Engineer: The target is an SH3b domain-containing protein from Alphaproteobacteria: MKFWSGVIVLFLIFVGYGREAPPVLFYNLKQEETNVRFGPSNQFPVKFSLKCRRLPVEIKQAHEEWYKIQDSEGEEGWVHKRMVFPGAIVLVTKKIPLTKEKKTSSAVLAHLSKGVLVKLKECHNQLCRVELKIGKKSLTGWVPEKNLWGISAPLP

The starting antibody Fv, numbered sequentially along each chain (H: heavy, L: light, target residues unprefixed), is: VH: EVQLVESGGGLVKPGGSLRLSCAASGFTFSDYYMHWVRQAPGKGLEWVSSINPKGDETYYADSVKGRFTISRDNSGNSLFLQMNSLRVEDTAVYYCARGFTSSYYYGDPAAFPNWGQGTLVTVSS VL: QSVLTQTPSASGTPGQRVTISCSGSRSNFEDGFVYWFQQFPGAAPQLLIYRDDKRPSGVPARFSGSKSDTSASLAISGLRSEDEAHYYCAALDVSLDVIVFGGGTKVTVL

In silico complex, binder last:
Amino acid sequence: MKFWSGVIVLFLIFVGYGREAPPVLFYNLKQEETNVRFGPSNQFPVKFSLKCRRLPVEIKQAHEEWYKIQDSEGEEGWVHKRMVFPGAIVLVTKKIPLTKEKKTSSAVLAHLSKGVLVKLKECHNQLCRVELKIGKKSLTGWVPEKNLWGISAPLP
Amino acid sequence: EVQLVESGGGLVKPGGSLRLSCAASGFTFSDYYMHWVRQAPGKGLEWVSSINPKGDETYYADSVKGRFTISRDNSGNSLFLQMNSLRVEDTAVYYCARGFTSSYYYGDPAAFPNWGQGTLVTVSS
Amino acid sequence: QSVLTQTPSASGTPGQRVTISCSGSRSNFEDGFVYWFQQFPGAAPQLLIYRDDKRPSGVPARFSGSKSDTSASLAISGLRSEDEAHYYCAALDVSLDVIVFGGGTKVTVL
């Protein structure tokens, strides 16, 4: 009895952790202002507007030429598929150091403020290489994955 | 070993129709974005169409929109391109291409690491 | 009608560094990534560089990519005779929702 219960608990924890997480898809807003509607057509009224080009949004549902999206604050609504693109641009969720190399003792190149948008280049071992532009210069470095919102998760 | 084998090319008159197929093996076909890219004789590459893993999102170049239809059969490991209202300028080698993997490369719409050998479509009177 | 403009040809002798340029727009390069493909005569293209500067497994380190706001470069250091091929850049045009290729650059090894 106890042996069987222990095996079931361990199996369920392992299965729930690694393989059965639903896929998560993020796209980026194309326009400086995006009207988010109550439903999947131009006949539905605007619910709210997002005023941030390149902002990541989660794709929750698709209907014909429309996506149901969710922003970083949990607000949902519908946008036309043309209003988004697959840019791999992600949101910094708290102030974090941008380091030159993928290691703890690496030199700090800059500090990224909460709300900064960065382009995701790659992720390894819970660290991500990101790029951002400051004027004509670009910075590339490493940040913790946990402090980025808008990273698409694997599909099954 | 990833393999992509195109078929269905041939000679067709302007205004005609042709259906291309791409047989896939060596990978889990239903996990991947799939693409058609063409190359006119002696010319560069031109993207034609893309389809997501599920098959419910499709993308087309302006030059083929409304005339070509991409589709897939995930149980049969096959990609298709239905070409209607063909024009002389559609003459090209048509390549089937696979994306990296849908699991890690969302947002990589132009990453095509695997290509078939191509099939020639000639549109001529 | 998005266009990526490439120099049509480049050449060098074995051991030299050759650089290929690719010009585009903000909707090609700032919002997305640049990809590079190599095509040998009579063969299908092969992915050489993705996400501006990453090499797939099996691509030699002598190939490197870089990008600015409206321009991208592919560099071949230590040019070898087997590098003679056509090279194409590609990107998503965000404004038009299309994937575009450059016109190609023929690299000749002298």
């Amino acid at each position: 009895m106890k042996f069987w219960s222990g095996v079931i608990v361990l199996f369920l924890i392992f299965v729930g952790y690694g393989r059965e997480a639903p896929p998560v898809l993020f796209y980026n807003l194309k326009q400086e202002e995006t009207n988010v509607r109550f439903g999947p057509s131009n006949q539905f009224p605007v619910k709210f507007s997002l005023k941030c080009r390149r902002l990541p949004v989660e794709i929750k549902q698709a209907h014909e030429e429309w996506y149901k999206i969710q922003d970083s604050e949990g607000e949902e609504g519908w946008v036309h598929k043309r209003m988004v693109f697959p840019g791999a641009i992600v949101l910094v969720t708290k102030k974090i150091p941008l380091t030159k190399e993928k290691k703890t003792s690496s030199a700090v190149l800059a500090h990224l403020s909460k709300g900064v948008l960065v382009k995701l280049k790659e992720c390894h071992n819970q660290l991500c290489r990101v790029e951002l532009k400051i004027g004509k210069k670009s910075l590339t470095g490493w940040v913790p994955e946990k402090n980025l919102w808008g990273i698409s998760a694997p599909l099954p | 070993e990833v393999q992509l084998v195109e078929s269905g090319g041939g000679l067709v008159k302007p205004g005609g129709s042709l259906r291309l197929s791409c047989a896939a093996s060596g990978f889990t076909f239903s996990d991947y974005y799939m693409h058609w890219v063409r190359q006119a004789p002696g010319k560069g590459l031109e993207w034609v169409s893309s389809i997501n893993p599920k098959g419910d999102e499709t993308y087309y170049a302006d030059s083929v929109k409304g005339r070509f239809t991409i589709s897939r059969d995930n149980s049969g490991n096959s990609l298709f391109l239905q070409m209607n209202s063909l024009r002389v300028e559609d003459t090209a080698v048509y390549y089937c291409a696979r994306g990296f993997t849908s699991s890690y490369y969302y947002g990589d719409p132009a990453a095509f690491p695997n290509w078939g050998q191509g099939t020639l479509v000639t549109v001529s009177s | 009608q998005s266009v990526l403009t490439q120099t049509p040809s480049a050449s060098g002798t074995p051991g030299q560094r050759v650089t290929i340029s690719c010009s585009g727009s903000r909707s090609n390069f700032e919002d997305g990534f640049v990809y590079w493909f190599q095509q040998f005569p009579g063969a299908a293209p092969q992915l050489l560089i993705y996400r501006d500067d990453k090499r797939p497994s099996g691509v030699p380190a002598r190939f490197s990519g870089s990008k600015s706001d409206t321009s991208a470069s592919l560099a071949i250091s230590g040019l070898r005779s087997e590098d003679e091929a056509h090279y194409y850049c590609a990107a998503l045009d965000v404004s038009l929702d299309v994937i575009v290729f450059g016109g190609g650059t023929k690299v000749t090894v002298l």

Analyst: All structures and outcomes here come from computation, and none from experiment.

Engineer: L:Asp31, in CDR-L1, forms salt bridges with Arg53 and Arg54 and rests against Phe85. Tell me what L:Asp31Gly does to predicted affinity.

Analyst: Lowers it sharply, leaving no reliable bound structure. Glycine removes both the charge and the packing surface, so either loss could be responsible.

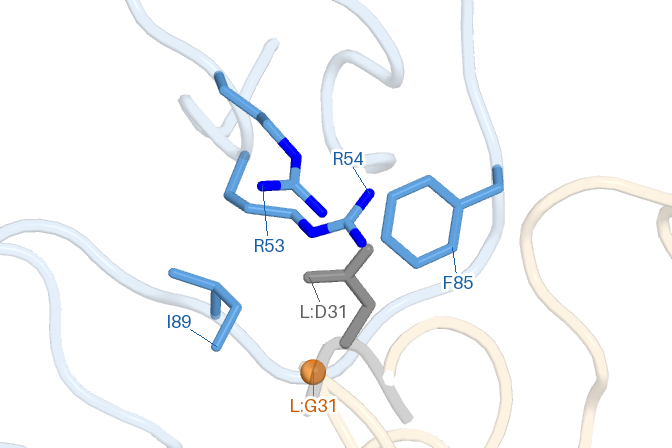
L:Asp31Gly beside Arg53, Arg54 and Phe85, with the old side chain gray, the new residue orange and target residues blue. The close-ups each come from a single predicted structure, whose polar contacts are dashed; the text follows the consensus of the predictions, so the two can differ.

Engineer: H:Tyr106 lies against Leu25, Ser152 and Leu155. L:Asp52 pairs with Lys121 but sits near the like-charged Glu131. L:Val94 contacts Lys30 and Phe85, and its backbone hydrogen-bonds to Lys30. Is modelled binding gained or reduced with H:Tyr106Ile/L:Asp52Gln/L:Val94Phe?

Analyst: Greatly reduced, with no dependable placement on the target. The lost salt bridge or the reshaped packing could explain it, but the three effects cannot be separated.

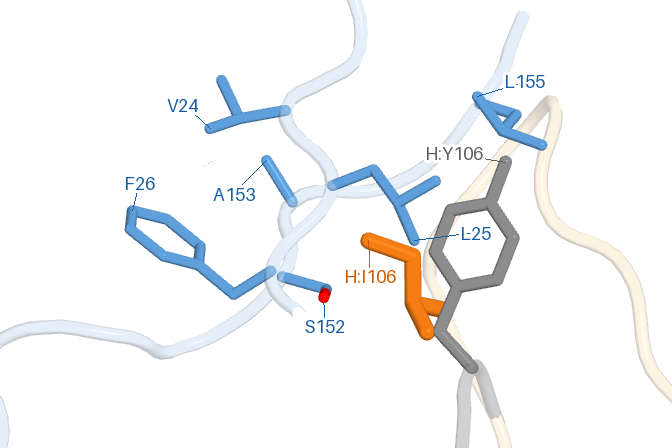
H:Tyr106Ile overlaid on the earlier design's pose, near Leu25, Ser152 and Leu155.

Engineer: Back to L:Asp31 and its two arginine partners. Describe how the L:Asp31Asn variant binds compared with the best design so far.

Analyst: It is predicted to bind far more weakly, and its position is uncertain. Asparagine keeps roughly the size and shape of aspartate, which suggests that the arginines need the negative charge itself.

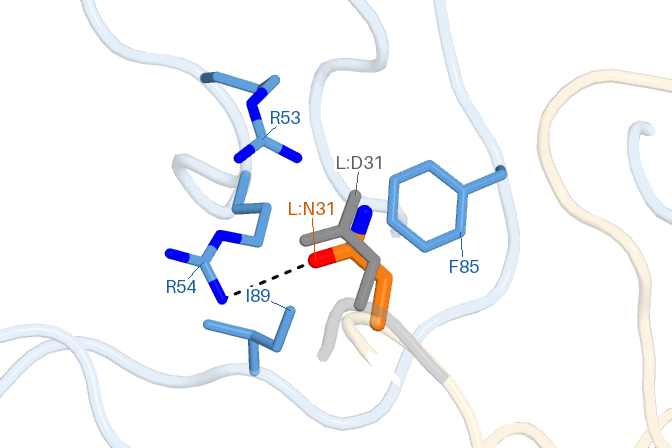
L:Asp31Asn with Arg53, Arg54, Phe85 and Ile89.

Engineer: H:Pro109, in CDR-H3, sits against Pro86. If H:Pro109Tyr is introduced, what happens to binding?

Analyst: Predicted binding stays about where it is. Tyrosine also meets Pro86, while L:Arg51 loses its hydrogen bond to the Leu120 backbone. The larger ring apparently offers no net benefit, so the starting design stays.

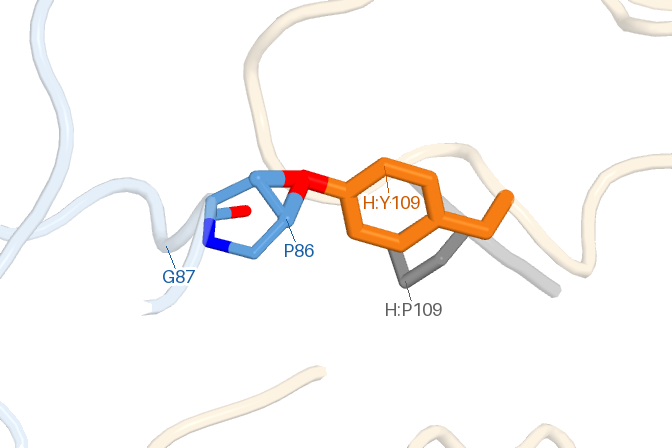
H:Pro109Tyr next to Pro86 and Gly87.

Engineer: L:Leu92, in CDR-L3, also touches Pro86. Up, down or flat: where does L:Leu92Tyr take computed binding?

Analyst: Up, and this becomes the best design so far. Tyrosine has the same partner, so the contacts alone don't explain the gain. Aromatic rings often stack well against proline, and this position may allow that.

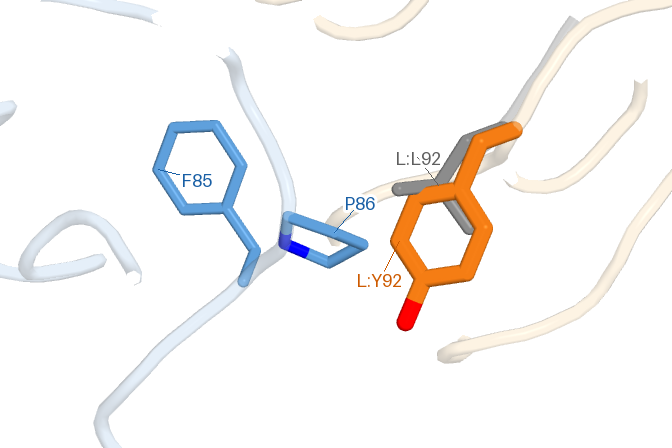
L:Leu92Tyr beside Phe85 and Pro86.

Engineer: H:Ser103 grazes Pro154, while L:Asp53 and L:Asp97 form salt bridges with Arg129 and Lys30, respectively. Might you tell me whether H:Ser103Val/L:Asp53Tyr/L:Asp97Leu makes a weaker or a stronger binder?

Analyst: A much weaker one in the prediction, with no trustworthy complex. Removing two acids that face basic residues is a plausible cause, though neither is tested alone.

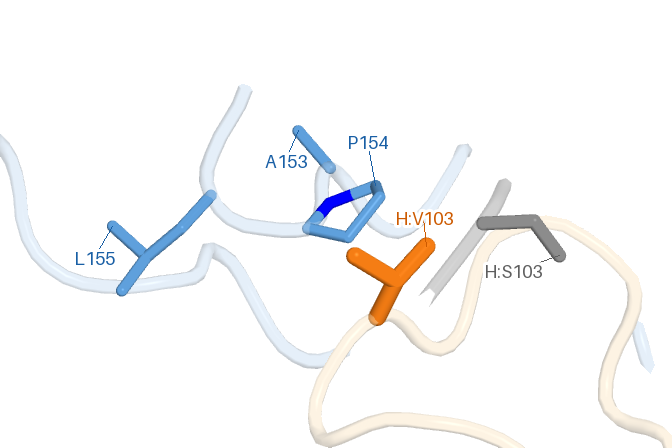
H:Ser103Val superimposed on the earlier design's pose, near Ala153, Pro154 and Leu155.

Engineer: H:Tyr105 has no consistent target contact, the L:Gly32 backbone hydrogen-bonds to Lys119, and L:Asp53 pairs with Arg129. What does H:Tyr105Thr/L:Gly32Tyr/L:Asp53Phe do to expected affinity?

Analyst: Lowers it greatly, and no clear binding arrangement emerges. The acid facing Arg129 is removed again, and a ring replacing glycine might crowd Lys119 or distort the loop. Any of the three substitutions could contribute.

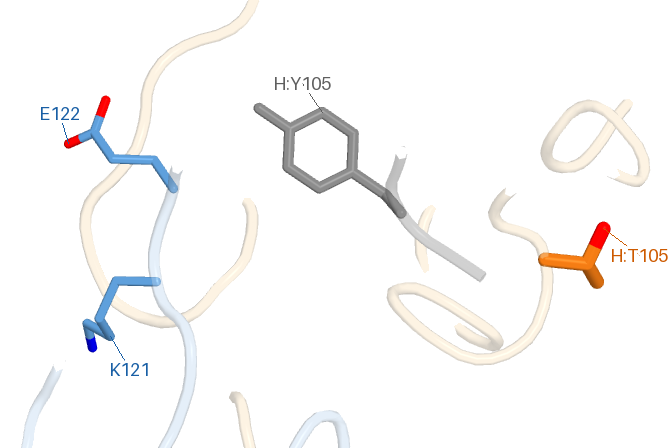
H:Tyr105Thr placed on the earlier design's pose, with Lys121 and Glu122.

Engineer: L:Asp31 touches Phe85 as well as the arginines. Is predicted binding gained or reduced with L:Asp31Tyr?

Analyst: Reduced by a wide margin, without a reliable bound structure. Tiny, similarly sized and aromatic replacements all fare badly here, and the missing charge is the likeliest common cause.

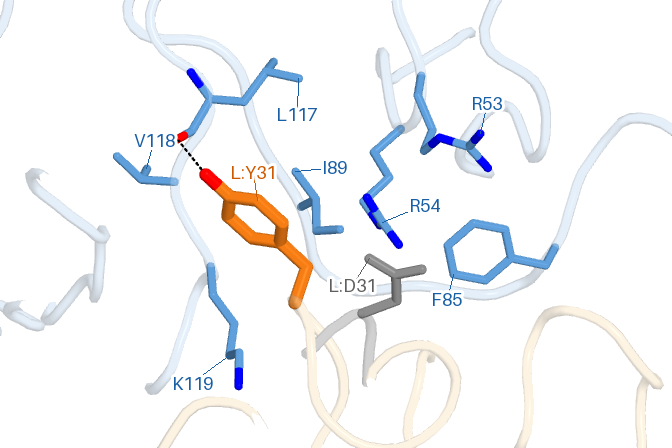
L:Asp31Tyr among Arg53, Arg54, Phe85, Ile89 and Lys119.

Engineer: In CDR-H3, H:Tyr104 now rests on Pro154, H:Tyr106 on Leu25 and Ser152, and H:Pro109 on Pro86. How does H:Tyr104Arg/H:Tyr106His/H:Pro109Glu bind compared with the best design so far?

Analyst: More weakly, as modelled. The arginine keeps Pro154, forms a salt bridge with Glu145 and makes a backbone-to-backbone hydrogen bond with Ser152. The histidine hydrogen-bonds to the Phe26 backbone and contacts Tyr27, Pro86 and Gly87. However, the glutamate only brushes Pro86, and L:Val94 loses its packing against Lys30. The new polar contacts may not repay the lost packing and the cost of drawing charges out of water.

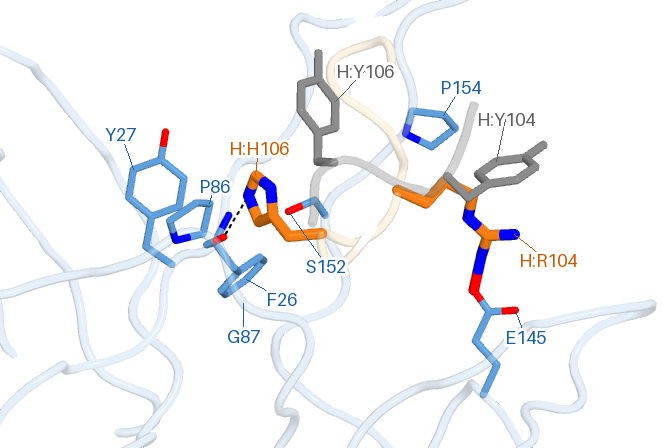
H:Tyr106His and H:Tyr104Arg with Phe26, Tyr27, Pro86, Glu145, Ser152 and Pro154.

Engineer: H:Tyr59 lightly touches Tyr67, and the L:Glu30 backbone hydrogen-bonds to Lys119. L:Val94 sits against Lys30 and Phe85. What happens on introducing H:Tyr59Ile/L:Glu30Gln/L:Val94Gly?

Analyst: Computed binding decreases steeply, and the antibody cannot be placed with confidence. Glycine removes a packing side chain, and glutamine removes an acid near a basic surface. Both are plausible causes, but neither is isolated.

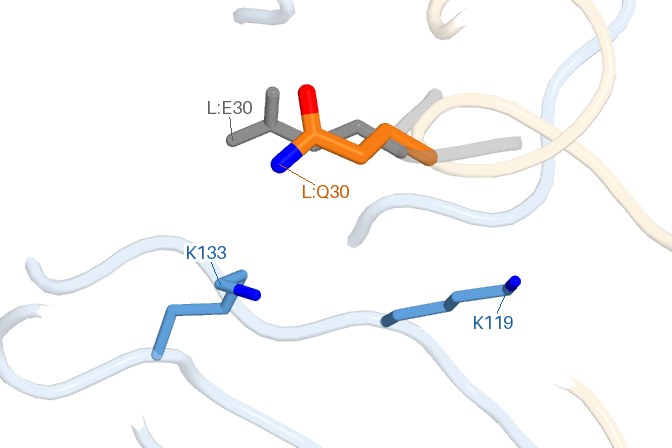
L:Glu30Gln near Lys119 and Lys133.

Engineer: H:Gly107 skims Pro86 and Ala88, L:Tyr92 lies on Pro86, and L:Asp97 pairs with Lys30. Is predicted binding up, down or flat with H:Gly107Ala/L:Tyr92Phe/L:Asp97Glu?

Analyst: Far down. Yet alanine still skims Ala88, phenylalanine keeps Pro86, and glutamate keeps the salt bridge. Elsewhere, L:Val94 loses its packing against Lys30, and L:Arg26 is no longer near the like-charged Lys133. These modest differences don't explain so large a drop.

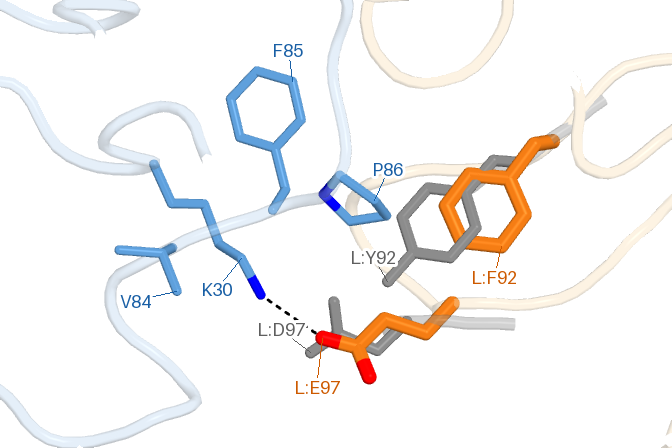
L:Asp97Glu and L:Tyr92Phe with Lys30, Val84, Phe85 and Pro86.

Engineer: Take H:Gly107 alone, with its faint contact to Pro86 and Ala88. I wonder whether or not H:Gly107His makes a weaker binder.

Analyst: Not weaker, just about equivalent in the prediction. Histidine hydrogen-bonds to Ser152 and the Phe26 backbone, and lies against Tyr27, Pro86 and Gly87. But the antibody shifts and H:Tyr106 leaves Leu25, so gains and losses may cancel. Only L:Leu92Tyr is carried forward at this point.

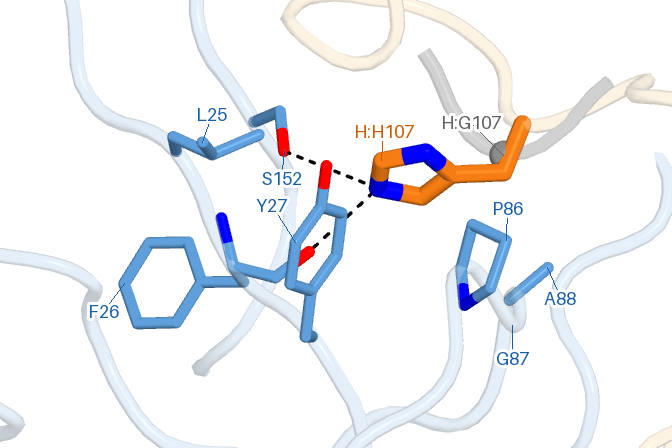
H:Gly107His among Leu25, Phe26, Tyr27, Pro86, Gly87 and Ser152.

Engineer: L:Lys54, in CDR-L2, lies along Glu122 and forms a salt bridge with it. Tell me what L:Lys54Leu does to modelled affinity.

Analyst: Raises it, making this the best design so far. Leucine gives up the salt bridge but still contacts Glu122, and L:Arg51 gains a backbone hydrogen bond to Lys121. Packing may matter more than charge here, and shedding a positive charge near Lys121 and Arg129 could also help.

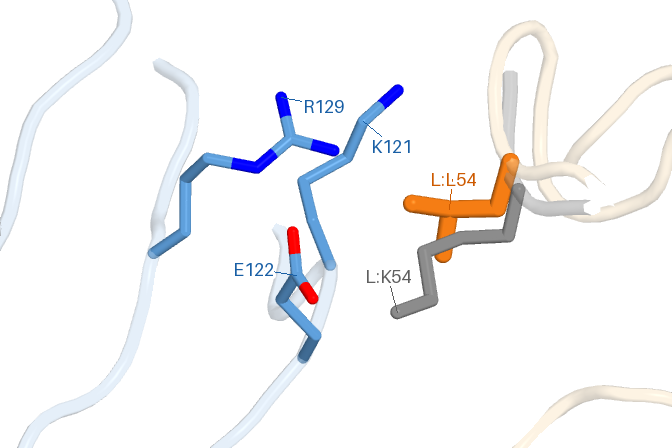
L:Lys54Leu beside Lys121, Glu122 and Arg129.

Engineer: H:Pro113 and L:Val98 have no persistent target contacts. L:Val94 touches Lys30 and Phe85, with its backbone bonded to Lys30. Is expected binding gained or reduced with H:Pro113Ala/L:Val94Ile/L:Val98Ser?

Analyst: Gained, and all three are kept. Isoleucine preserves valine's contacts, while the alanine and serine still have no regular partner on the target. Elsewhere, H:Tyr59 gains a hydrogen bond to Tyr27, and H:Tyr104 meets Cys123 and hydrogen-bonds to Glu145. Isoleucine may fill its site better, or the other two may reposition the loops, so the credit belongs to the set.

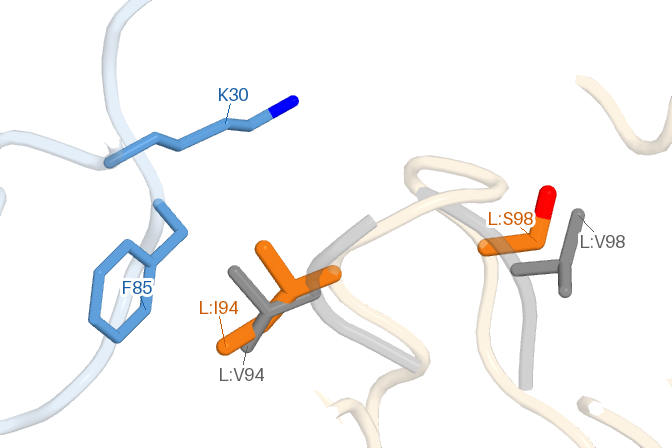
L:Val94Ile and L:Val98Ser, shown with Lys30 and Phe85.

Engineer: Which design is best overall?

Analyst: The one carrying H:Pro113Ala/L:Lys54Leu/L:Leu92Tyr/L:Val94Ile/L:Val98Ser, which is predicted to bind far better than the start: VH: EVQLVESGGGLVKPGGSLRLSCAASGFTFSDYYMHWVRQAPGKGLEWVSSINPKGDETYYADSVKGRFTISRDNSGNSLFLQMNSLRVEDTAVYYCARGFTSSYYYGDPAAFANWGQGTLVTVSS VL: QSVLTQTPSASGTPGQRVTISCSGSRSNFEDGFVYWFQQFPGAAPQLLIYRDDLRPSGVPARFSGSKSDTSASLAISGLRSEDEAHYYCAAYDISLDSIVFGGGTKVTVL

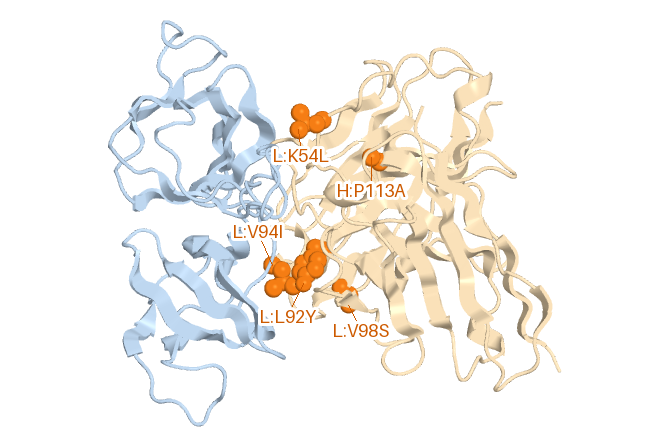
The whole final complex, with the target pale blue, the binder pale orange and side chains that differ from the start as orange spheres.

Engineer: What does this target want from a binder?

Analyst: The predictions favor light-chain acids facing its basic residues. The clearest case is L:Asp31, against Arg53 and Arg54. In the final model, L:Glu30 also pairs with Arg53, L:Asp52 with Lys121, L:Asp53 with Lys121 and Arg129, and L:Asp97 with Lys30, though these positions are changed only in combinations. L:Asp69 pairs with Lys133 and is untested.

For packing, they favor tyrosine at L:92 against Pro86, leucine over lysine at L:54 against Glu122, and probably a branched hydrophobic residue at L:94 against Lys30 and Phe85. L:Gly32, L:Phe33 and L:Arg51 hold the strand from Lys119 to Lys121, while H:Tyr104, H:Tyr105 and H:Tyr106 cover the surface around Glu122, Glu145 and Ser152.

They argue against neutralizing L:Asp31 and, less directly, against removing the other acids or assuming that several conservative substitutions will be harmless together. A larger ring at H:107 or H:109 brings no clear predicted gain, even where it adds contacts.